# Nanobody interface review: a DUF3277 family protein

The target was a protein of the DUF3277 family, and the sequence used may represent just one of its domains.

Target sequence: MGKIKTYNPKEVTVAFGNHIVTGYADDSFITIDPNGDGVTKKVGCDGEIVRSISPDDTYIVKITVLQTSDTNSFLQERFAEDRQTGNGMFPILIKDLKGGMVFSTDAAWPIKPASRGFGKESTNREWELHTGSGNLTE

Starting nanobody (VHH): QVQLQESGGGLVQAGGSLRLSCAASGSVDSLYSMGWYRQAPGKQRELVAVIARRYLRYADSVKGRFTISRDNAKNTVYLQMDSLRPEDTAVYYCNAIDRSNLDLRYWGQGTQVTVSS

The two are predicted to dock like this:
């Protein structure tokens, strides 16, 4: 069982598909949790998208960004596409500042719309992404 | 080192179609994604479409009209542009992102698309 990994956003570059994650909330962290719950296989006709996941190979990725971050628009569009067609998955690549691989997966998706803080002045948006098989550098 | 060569631009009447091609050569195994951007005179360059394996994304302004596809054997990406409108007039640039360095982006020289009313 792997340990939850925590990263300072200034120490890594995170790509969701072709989108580079920006606009992190102040003092936030990127977390990668190994051994997330398993993922049921999702099967379609022609152009099949399969989420066949072993619990030992899956991850939960969490990020917190400001409400003004373009990452919110990307993830919201992916969430909507996935609900409509089942084809909203995207790859994740995370690299350290020297170009070393920190984490990769070919398939990730938001499980719900971003969580908001309480009160009318909350500017943070927290996204929880589940993944299929991935590689986390120990 | 990757080189990108666009082709297929030209003049077309509104409602018409064009197919753009972008052939990649060189160290193409390092590519993570390929896509198309466009820049109209006096405007900023904007994303049109991107493809990475099964991941596809389109700008809202072109959804349902444009289709991106990729031929991995030829390392070529295509943009099928249907139902063209005058506002689609722009220089279209092919773009690729390197897998080893996500800040490294390759650009083609661009191909002009002009849609007359």
């Amino acid at each position: 069982m792997g340990k939850i990994k925590t990263y300072n956003p200034k120490e890594v570059t995170v790509a969701f598909g072709n989108h580079i994650v920006t606009g992190y909330a102040d003092d936030s962290f990127i977390t990668i949790d190994p051994n997330g719950d398993g993922v049921t296989k999702k099967v379609g006709c022609d152009g099949e998208i399969v989420r066949s996941i072993s619990p030992d190979d899956t991850y939960i990725v969490k990020i917190t960004v400001l409400q003004t971050s373009d990452t919110n628009s990307f993830l919201q569009e992916r969430f909507a596409e996935d609900r409509q067609t089942g084809n909203g998955m995207f790859p994740i690549l995370i690299k350290d500042l020297k170009g070393g691989m920190v984490f990769s997966t070919d398939a990730a998706w938001p499980i719900k719309p971003a969580s908001r803080g309480f009160g009318k002045e909350s500017t943070n948006r927290e996204w929880e992404l589940h993944t299929g098989s991935g590689n986390l550098t120990e | 080192q990757v080189q990108l060569q666009e082709s297929g631009g030209g003049l077309v009447q509104a409602g018409g179609s064009l197919r753009l091609s972008c052939a990649a050569s060189g160290s193409v195994d390092s590519l993570y994604s390929m896509g198309w951007y466009r820049q109209a005179p006096g405007k900023q360059r904007e994303l049109v479409a991107v493809i990475a394996r099964r991941y596809l994304r389109y700008a809202d302004s072109v959804k349902g009209r444009f289709t991106i596809s990729r031929d991995n054997a030829k390392n070529t990406v295509y943009l099928q542009m249907d139902s063209l409108r005058p506002e689609d007039t722009a220089v279209y640039y092919c773009n690729a992102i390197d897998r080893s360095n996500l800040d490294l982006r390759y650009w083609g020289q661009g191909t002009q698309v002009t849609v007359s009313s």

Residues are numbered sequentially along each chain, without an antibody numbering scheme. The site on the target comprised a loop running from G17 to I20, a strand surface formed by T13, A15, I92, L93 and K95, and loop residues M89, F90 and P91. A helix contributed F74, E77, R78 and E81, and other loop positions added G99, M101 and D106.

At the start, the binder's CDR1 met the target around G17 and L93, CDR2 reached N18, P91, D106 and the helix, and CDR3 lay against N18, L93 and K95. Each round mutated the baseline, meaning the best design up to that point. All structures and outcomes here reflect a computer model's view of the interface, and none was measured in a lab.

## The three CDRs at the interface

Round 1 tried V50H in CDR2, which was predicted to destabilize the complex. Valine had rested against target N18, whereas the histidine variant could not be placed reliably. The larger, more polar ring may have fitted poorly among the neighbours it had at this stage.

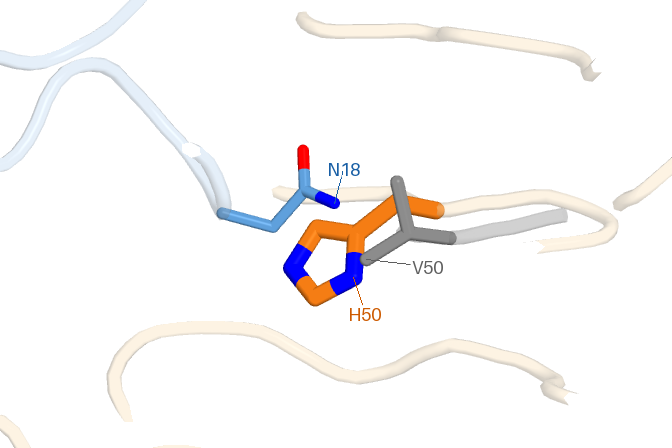
V50H is shown beside target N18, with the old side chain in gray, the new one in orange and the target in blue. Dashes in these pictures mark polar contacts in a single prediction; the text follows the consensus of the predictions, so the two can differ.

S100N in CDR3, tested in round 2, left the predicted stability essentially unchanged. Serine and asparagine both only grazed target K95 and G99, so exchanging one small polar group for another probably had little to act on. The starting design remained the baseline.

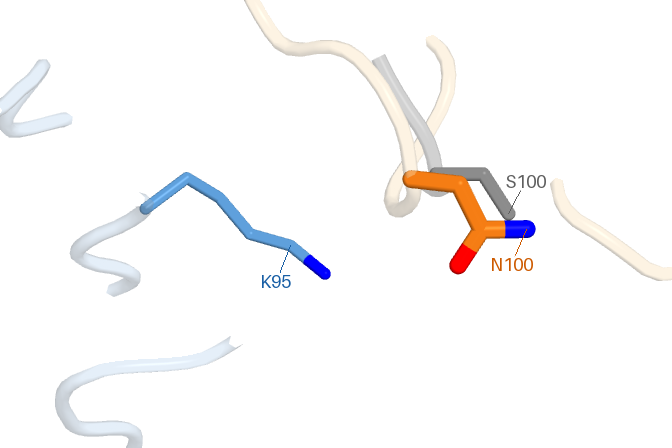
S100N is shown with target K95.

In round 3, Y32W in CDR1 was predicted to stabilize the complex. Tyrosine had hydrogen-bonded to the backbone of target G17 and lain against G17, P91 and L93. Tryptophan preserved that bond and the P91 and L93 contacts while also reaching A15 and I92, suggesting that its broader ring covered this nonpolar patch better. Elsewhere, binder Y55 lost its hydrogen bond to target N18, binder R57 left target F74, and binder K63 lost its salt bridge to target E77. Y32W entered the baseline despite those losses.

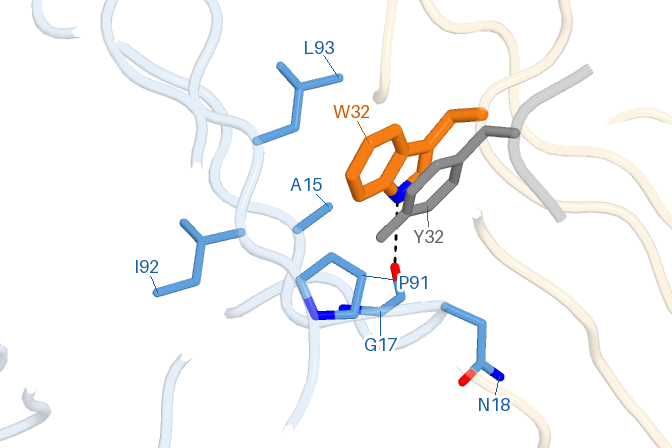
Y32W is shown among target A15, G17, N18, P91, I92 and L93.

## The target's strand surface, N18 and D106

Round 4 introduced L102T in CDR3, and the prediction was a strongly destabilized complex. Leucine had spanned target T13, A15, L93 and K95, but with threonine no dependable binding arrangement emerged. A shorter side chain bearing a hydroxyl probably could not supply the same hydrophobic cover.

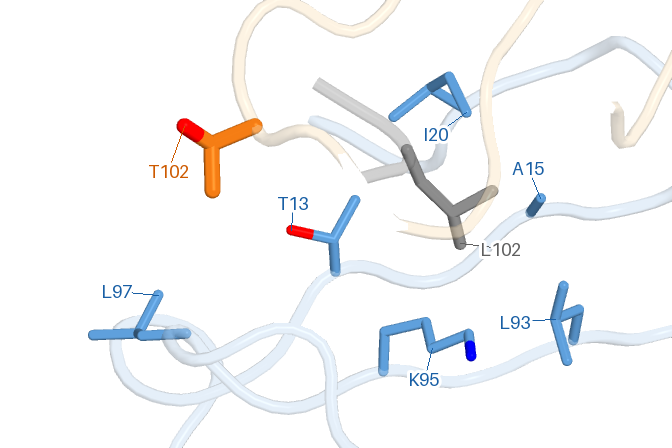
L102T is laid onto the earlier design's pose, with target T13, A15, I20, L93, K95 and L97.

R53K/I97S, in round 5, was predicted to destabilize the complex severely. Binder R53 in CDR2 had formed a salt bridge with target D106, and binder I97 in CDR3 had leaned on target N18. The double mutant's placement was uncertain. Lysine retains the charge with less reach, and serine gives up most of isoleucine's nonpolar surface, so either or both could have been responsible.

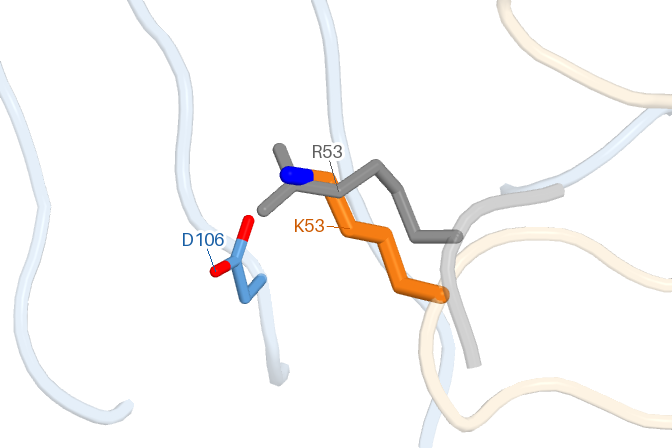
R53K is shown with target D106.

For S33D in CDR1, round 6 predicted a large destabilization. Serine had made only glancing contact with target N18, yet the aspartate variant found no convincing position on the target. So light a contact explains little, although a charge at a partly enclosed site may have been costly to strip of water.

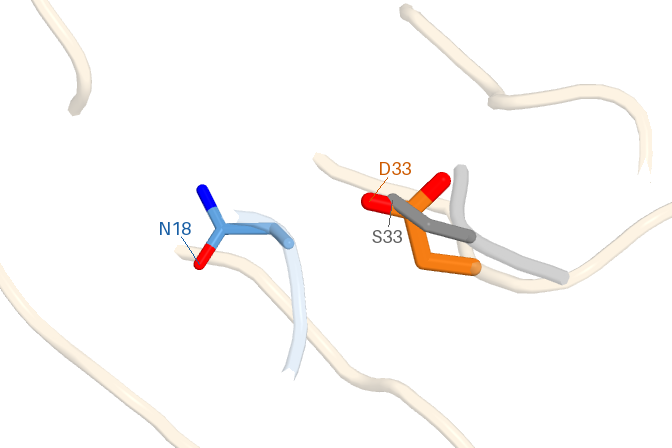
S33D is shown next to target N18.

Round 7 combined V50R/R53Y in CDR2, a pair predicted to destabilize the complex greatly. In the baseline, these positions had supplied packing against target N18 and the salt bridge to target D106, and the variant gave no trustworthy pose. Crowding by arginine and loss of the charge pair were both plausible causes, which this round could not separate. The baseline still carried only Y32W.

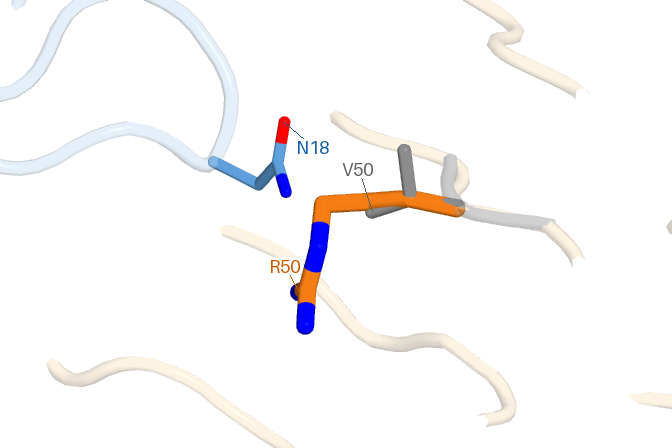
V50R is laid onto the earlier design's pose beside target N18.

## Binder position 55 and the target's M89–P91 loop

Round 8 tested Y55W in CDR2, which was predicted to stabilize the complex strongly. Tyrosine had sat against target G17, F90 and P91. Tryptophan retained these partners, added N18 and hydrogen-bonded to the backbone of M89, while binder R57 regained target F74. The indole probably suited the spot because it combines a wide flat face with an NH that can donate to a backbone carbonyl. Y55W was carried forward.

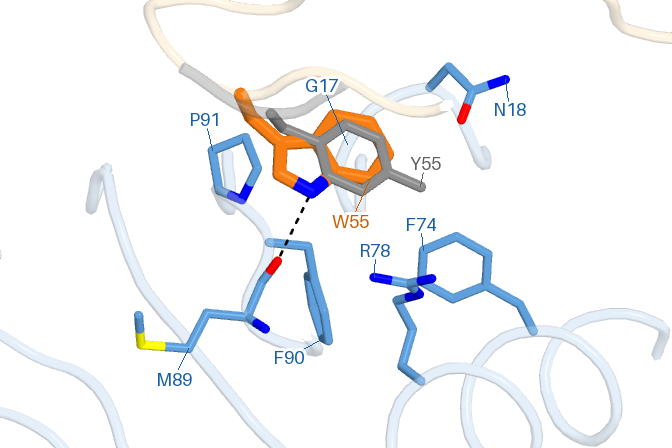
Y55W is shown with target G17, N18, F74, R78, M89, F90 and P91.

With W55R in round 9, the complex was predicted to be far less stable. The tryptophan's packing and backbone bond gave way to a model with no well-defined docking. Arginine can also donate hydrogen bonds, but its flexible, charged chain was presumably a poor substitute for a rigid ring against target F90 and P91.

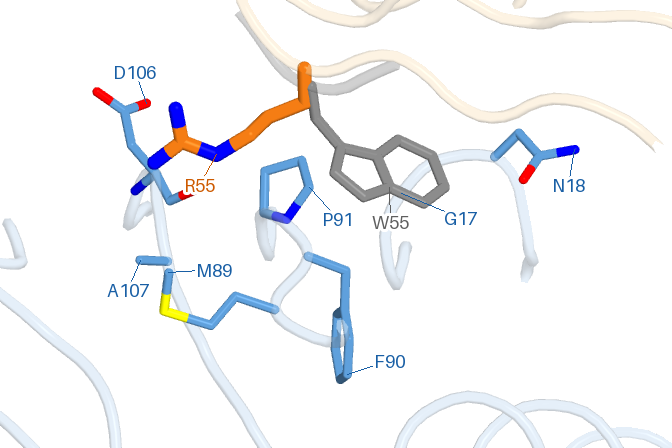
W55R is laid onto the earlier design's pose, with target G17, N18, M89, F90, P91, D106 and A107.

## CDR3 near target K95 and CDR2 near target N18

Round 10 made the CDR3 mutation S100W, with a predicted destabilization of the complex. Serine had brushed target K95, and the much larger tryptophan only brushed K95 and G99. The added bulk bought no real packing, though the contacts did not reveal why it hurt.

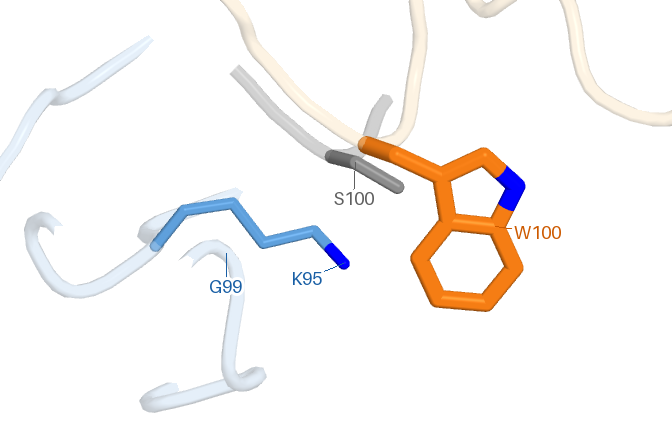
S100W is shown near target K95 and G99.

R99G in CDR3, the mutation of round 11, was predicted neither to stabilize nor to destabilize the complex appreciably. Arginine had lain against target L93, whereas glycine scarcely reached L93 and K95. That packing apparently brought little net benefit, and the baseline kept its arginine.

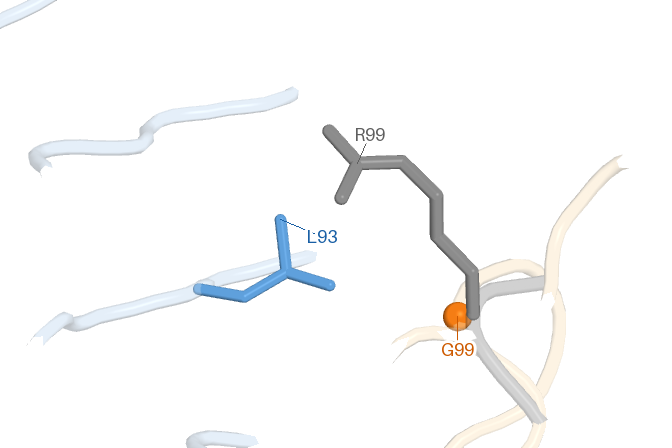
R99G is shown with target L93.

In round 12, V50Q/R105E was predicted to destabilize the complex sharply. Binder V50 had touched target N18, and binder R105 in CDR3 had hydrogen-bonded to the same residue's backbone. The variant could not be positioned with confidence. Glutamate cannot replace arginine as a hydrogen-bond donor, but neither mutation was tested alone, so the cause stayed open.

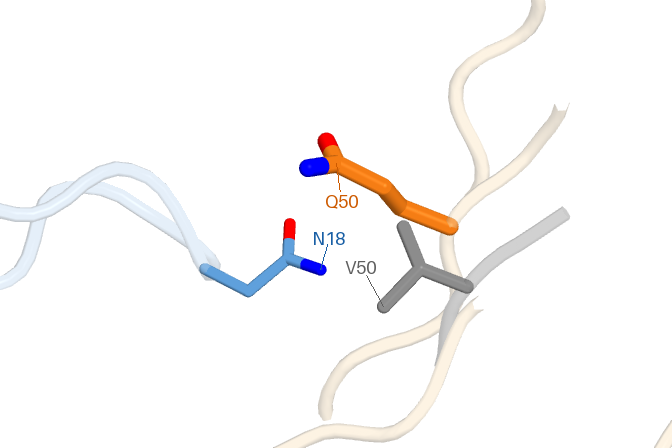
V50Q is shown beside target N18.

Round 13 tried W55F in CDR2, and the model predicted a destabilized complex. Phenylalanine still contacted target G17, F90 and P91 and picked up F74 and R78, while binder R53 gained contact with target P91. However, the ring no longer touched N18 or bonded to the M89 backbone. Together with the tyrosine and arginine results, this suggested that the position benefited from both the indole's shape and its NH.

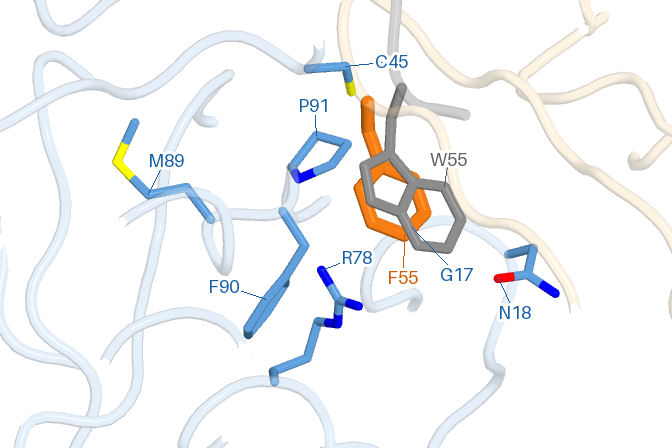
W55F is shown with target G17, N18, C45, R78, M89, F90 and P91.

S100T in CDR3 followed in round 14 and was predicted to stabilize the complex. Serine had skimmed target K95, and threonine only skimmed K95 and G99, so the contacts did not explain the gain. Its small, β-branched side chain may have favored a useful loop shape in a way that asparagine and tryptophan did not. S100T joined Y32W/Y55W in the baseline.

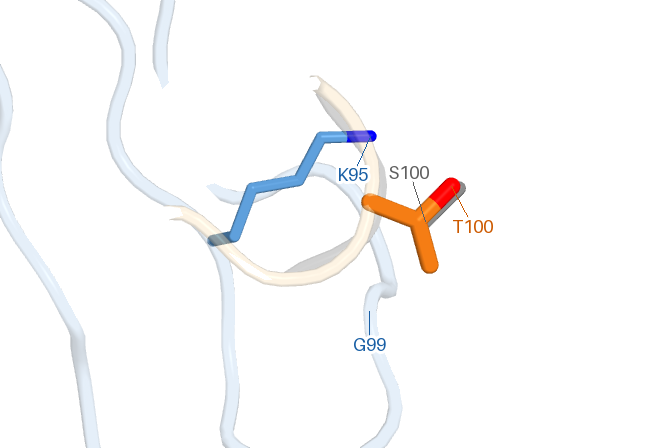
S100T is shown near target K95 and G99.

## The target's strands and G17–N18 loop

Round 15 placed W32N in CDR1, for a large predicted destabilization. Tryptophan had bonded to the backbone of target G17 and covered P91 and L93, while the asparagine variant had no reliable fit. Asparagine can form hydrogen bonds too, so the loss of aromatic surface was the likelier cause.

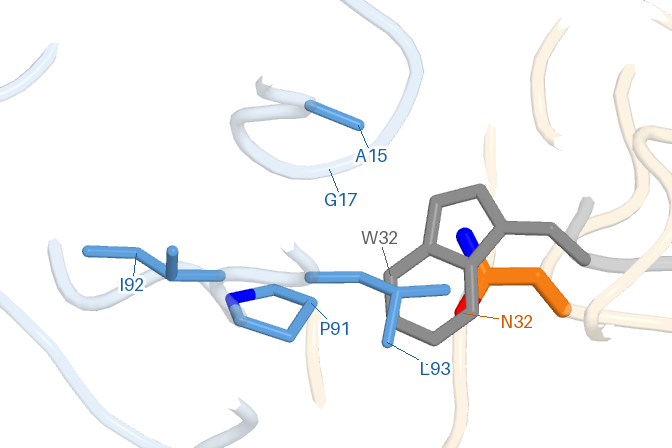
W32N is shown among target A15, G17, P91, I92 and L93.

L102E in CDR3, tested in round 16, was predicted to destabilize the complex heavily. Glutamate abandoned leucine's contacts with target T13, A15, L93 and K95 and met target L97 instead. The interface shifted elsewhere too: binder L104 settled on target T13 and I20, binder W32 reached target I92, and binder W55 lost a contact with target F74 present in this baseline. Despite the positive charge of target K95, the largely nonpolar patch apparently did not accommodate a carboxylate.

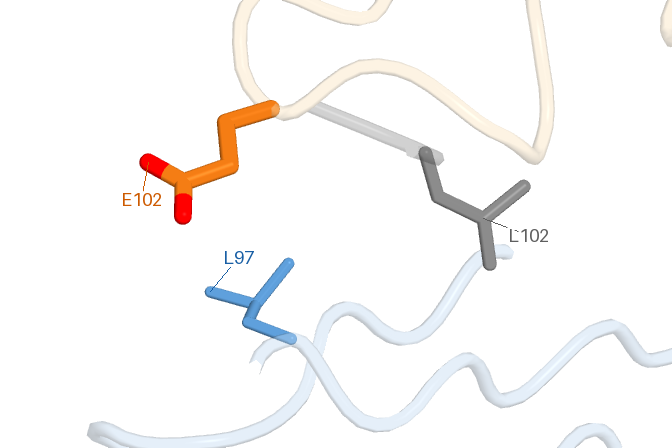
L102E is shown with target L97, with the old binder laid onto the new pose.

Round 17 paired V50H/A52T in CDR2, and together they were predicted to stabilize the complex. Histidine rested on target N18 as valine had, while threonine packed against target G17 and P91, where alanine had hardly reached P91. Binder W32 gained target I92, binder W55 gained target R78, and binder R57 was no longer close to the like charge of R78.

Both mutations were kept. V50H alone had been unfavorable in round 1, so threonine may have supplied the gain or helped the histidine fit. However, A52T was never tried alone and the baseline had changed in between, leaving the credit with the pair.

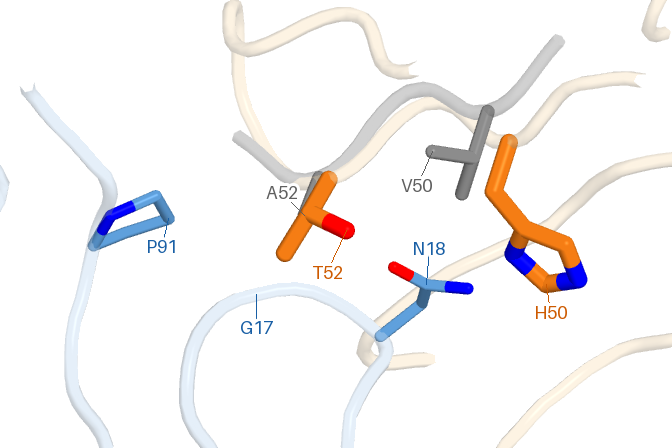
V50H/A52T is shown with target G17, N18 and P91.

In round 18, L102W in CDR3 was predicted to destabilize the complex strongly. Tryptophan retained leucine's contacts with target T13, A15, L93 and K95 and added I20, and binder R99 gained a backbone hydrogen bond to target K95. These contacts did not account for the loss, although fitting the bulky ring may have strained the loop. Leucine stayed.

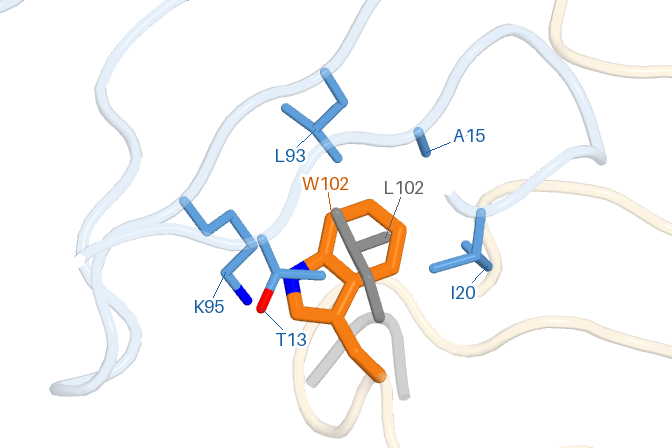
L102W is shown with target T13, A15, I20, L93 and K95.

## The interface as a whole

The best design was the round 17 baseline, carrying Y32W/V50H/A52T/Y55W/S100T. Its interface was modelled with confidence, and its complex was predicted to be far more stable than the starting one.

Final nanobody: QVQLQESGGGLVQAGGSLRLSCAASGSVDSLWSMGWYRQAPGKQRELVAHITRRWLRYADSVKGRFTISRDNAKNTVYLQMDSLRPEDTAVYYCNAIDRTNLDLRYWGQGTQVTVSS

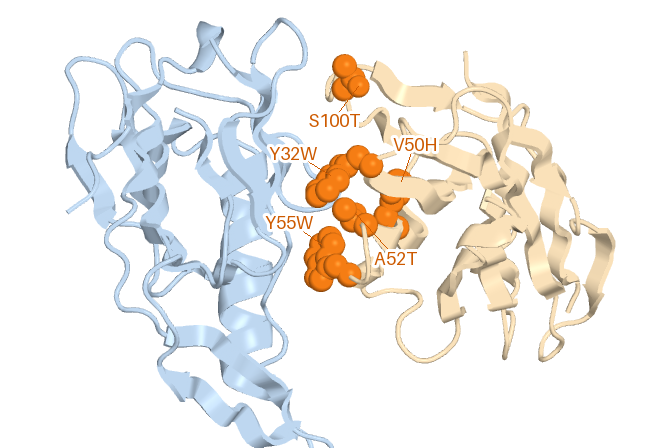
The whole final complex is shown with the target in pale blue, the binder in pale orange and the side chains that differ from the start as orange spheres.

The predictions favored tryptophan at binder positions 32 and 55, where each ring covered nonpolar surface around target P91 and hydrogen-bonded to the target backbone, at G17 and M89 respectively. At binder position 102 they favored a medium-sized aliphatic side chain on the strand surface, with leucine far ahead of smaller polar, acidic and bulky aromatic replacements. Threonine was preferred at binder position 100, and at 52 when paired with H50. The arginine at binder position 99 appeared dispensable.

The favored design also retained binder R53 against target D106 and binder I97 against target N18, though neither was tested in isolation. Like charges remained close between binder D60 and target E77, and between binder R99 and target K95. The predictions argued against replacing either tryptophan or L102, putting a bulky ring at binder position 100, or placing an acid at 33. They also advised caution around target N18, since every variant that introduced a new charge beside it, alone or with another mutation, was predicted to form a much less stable complex.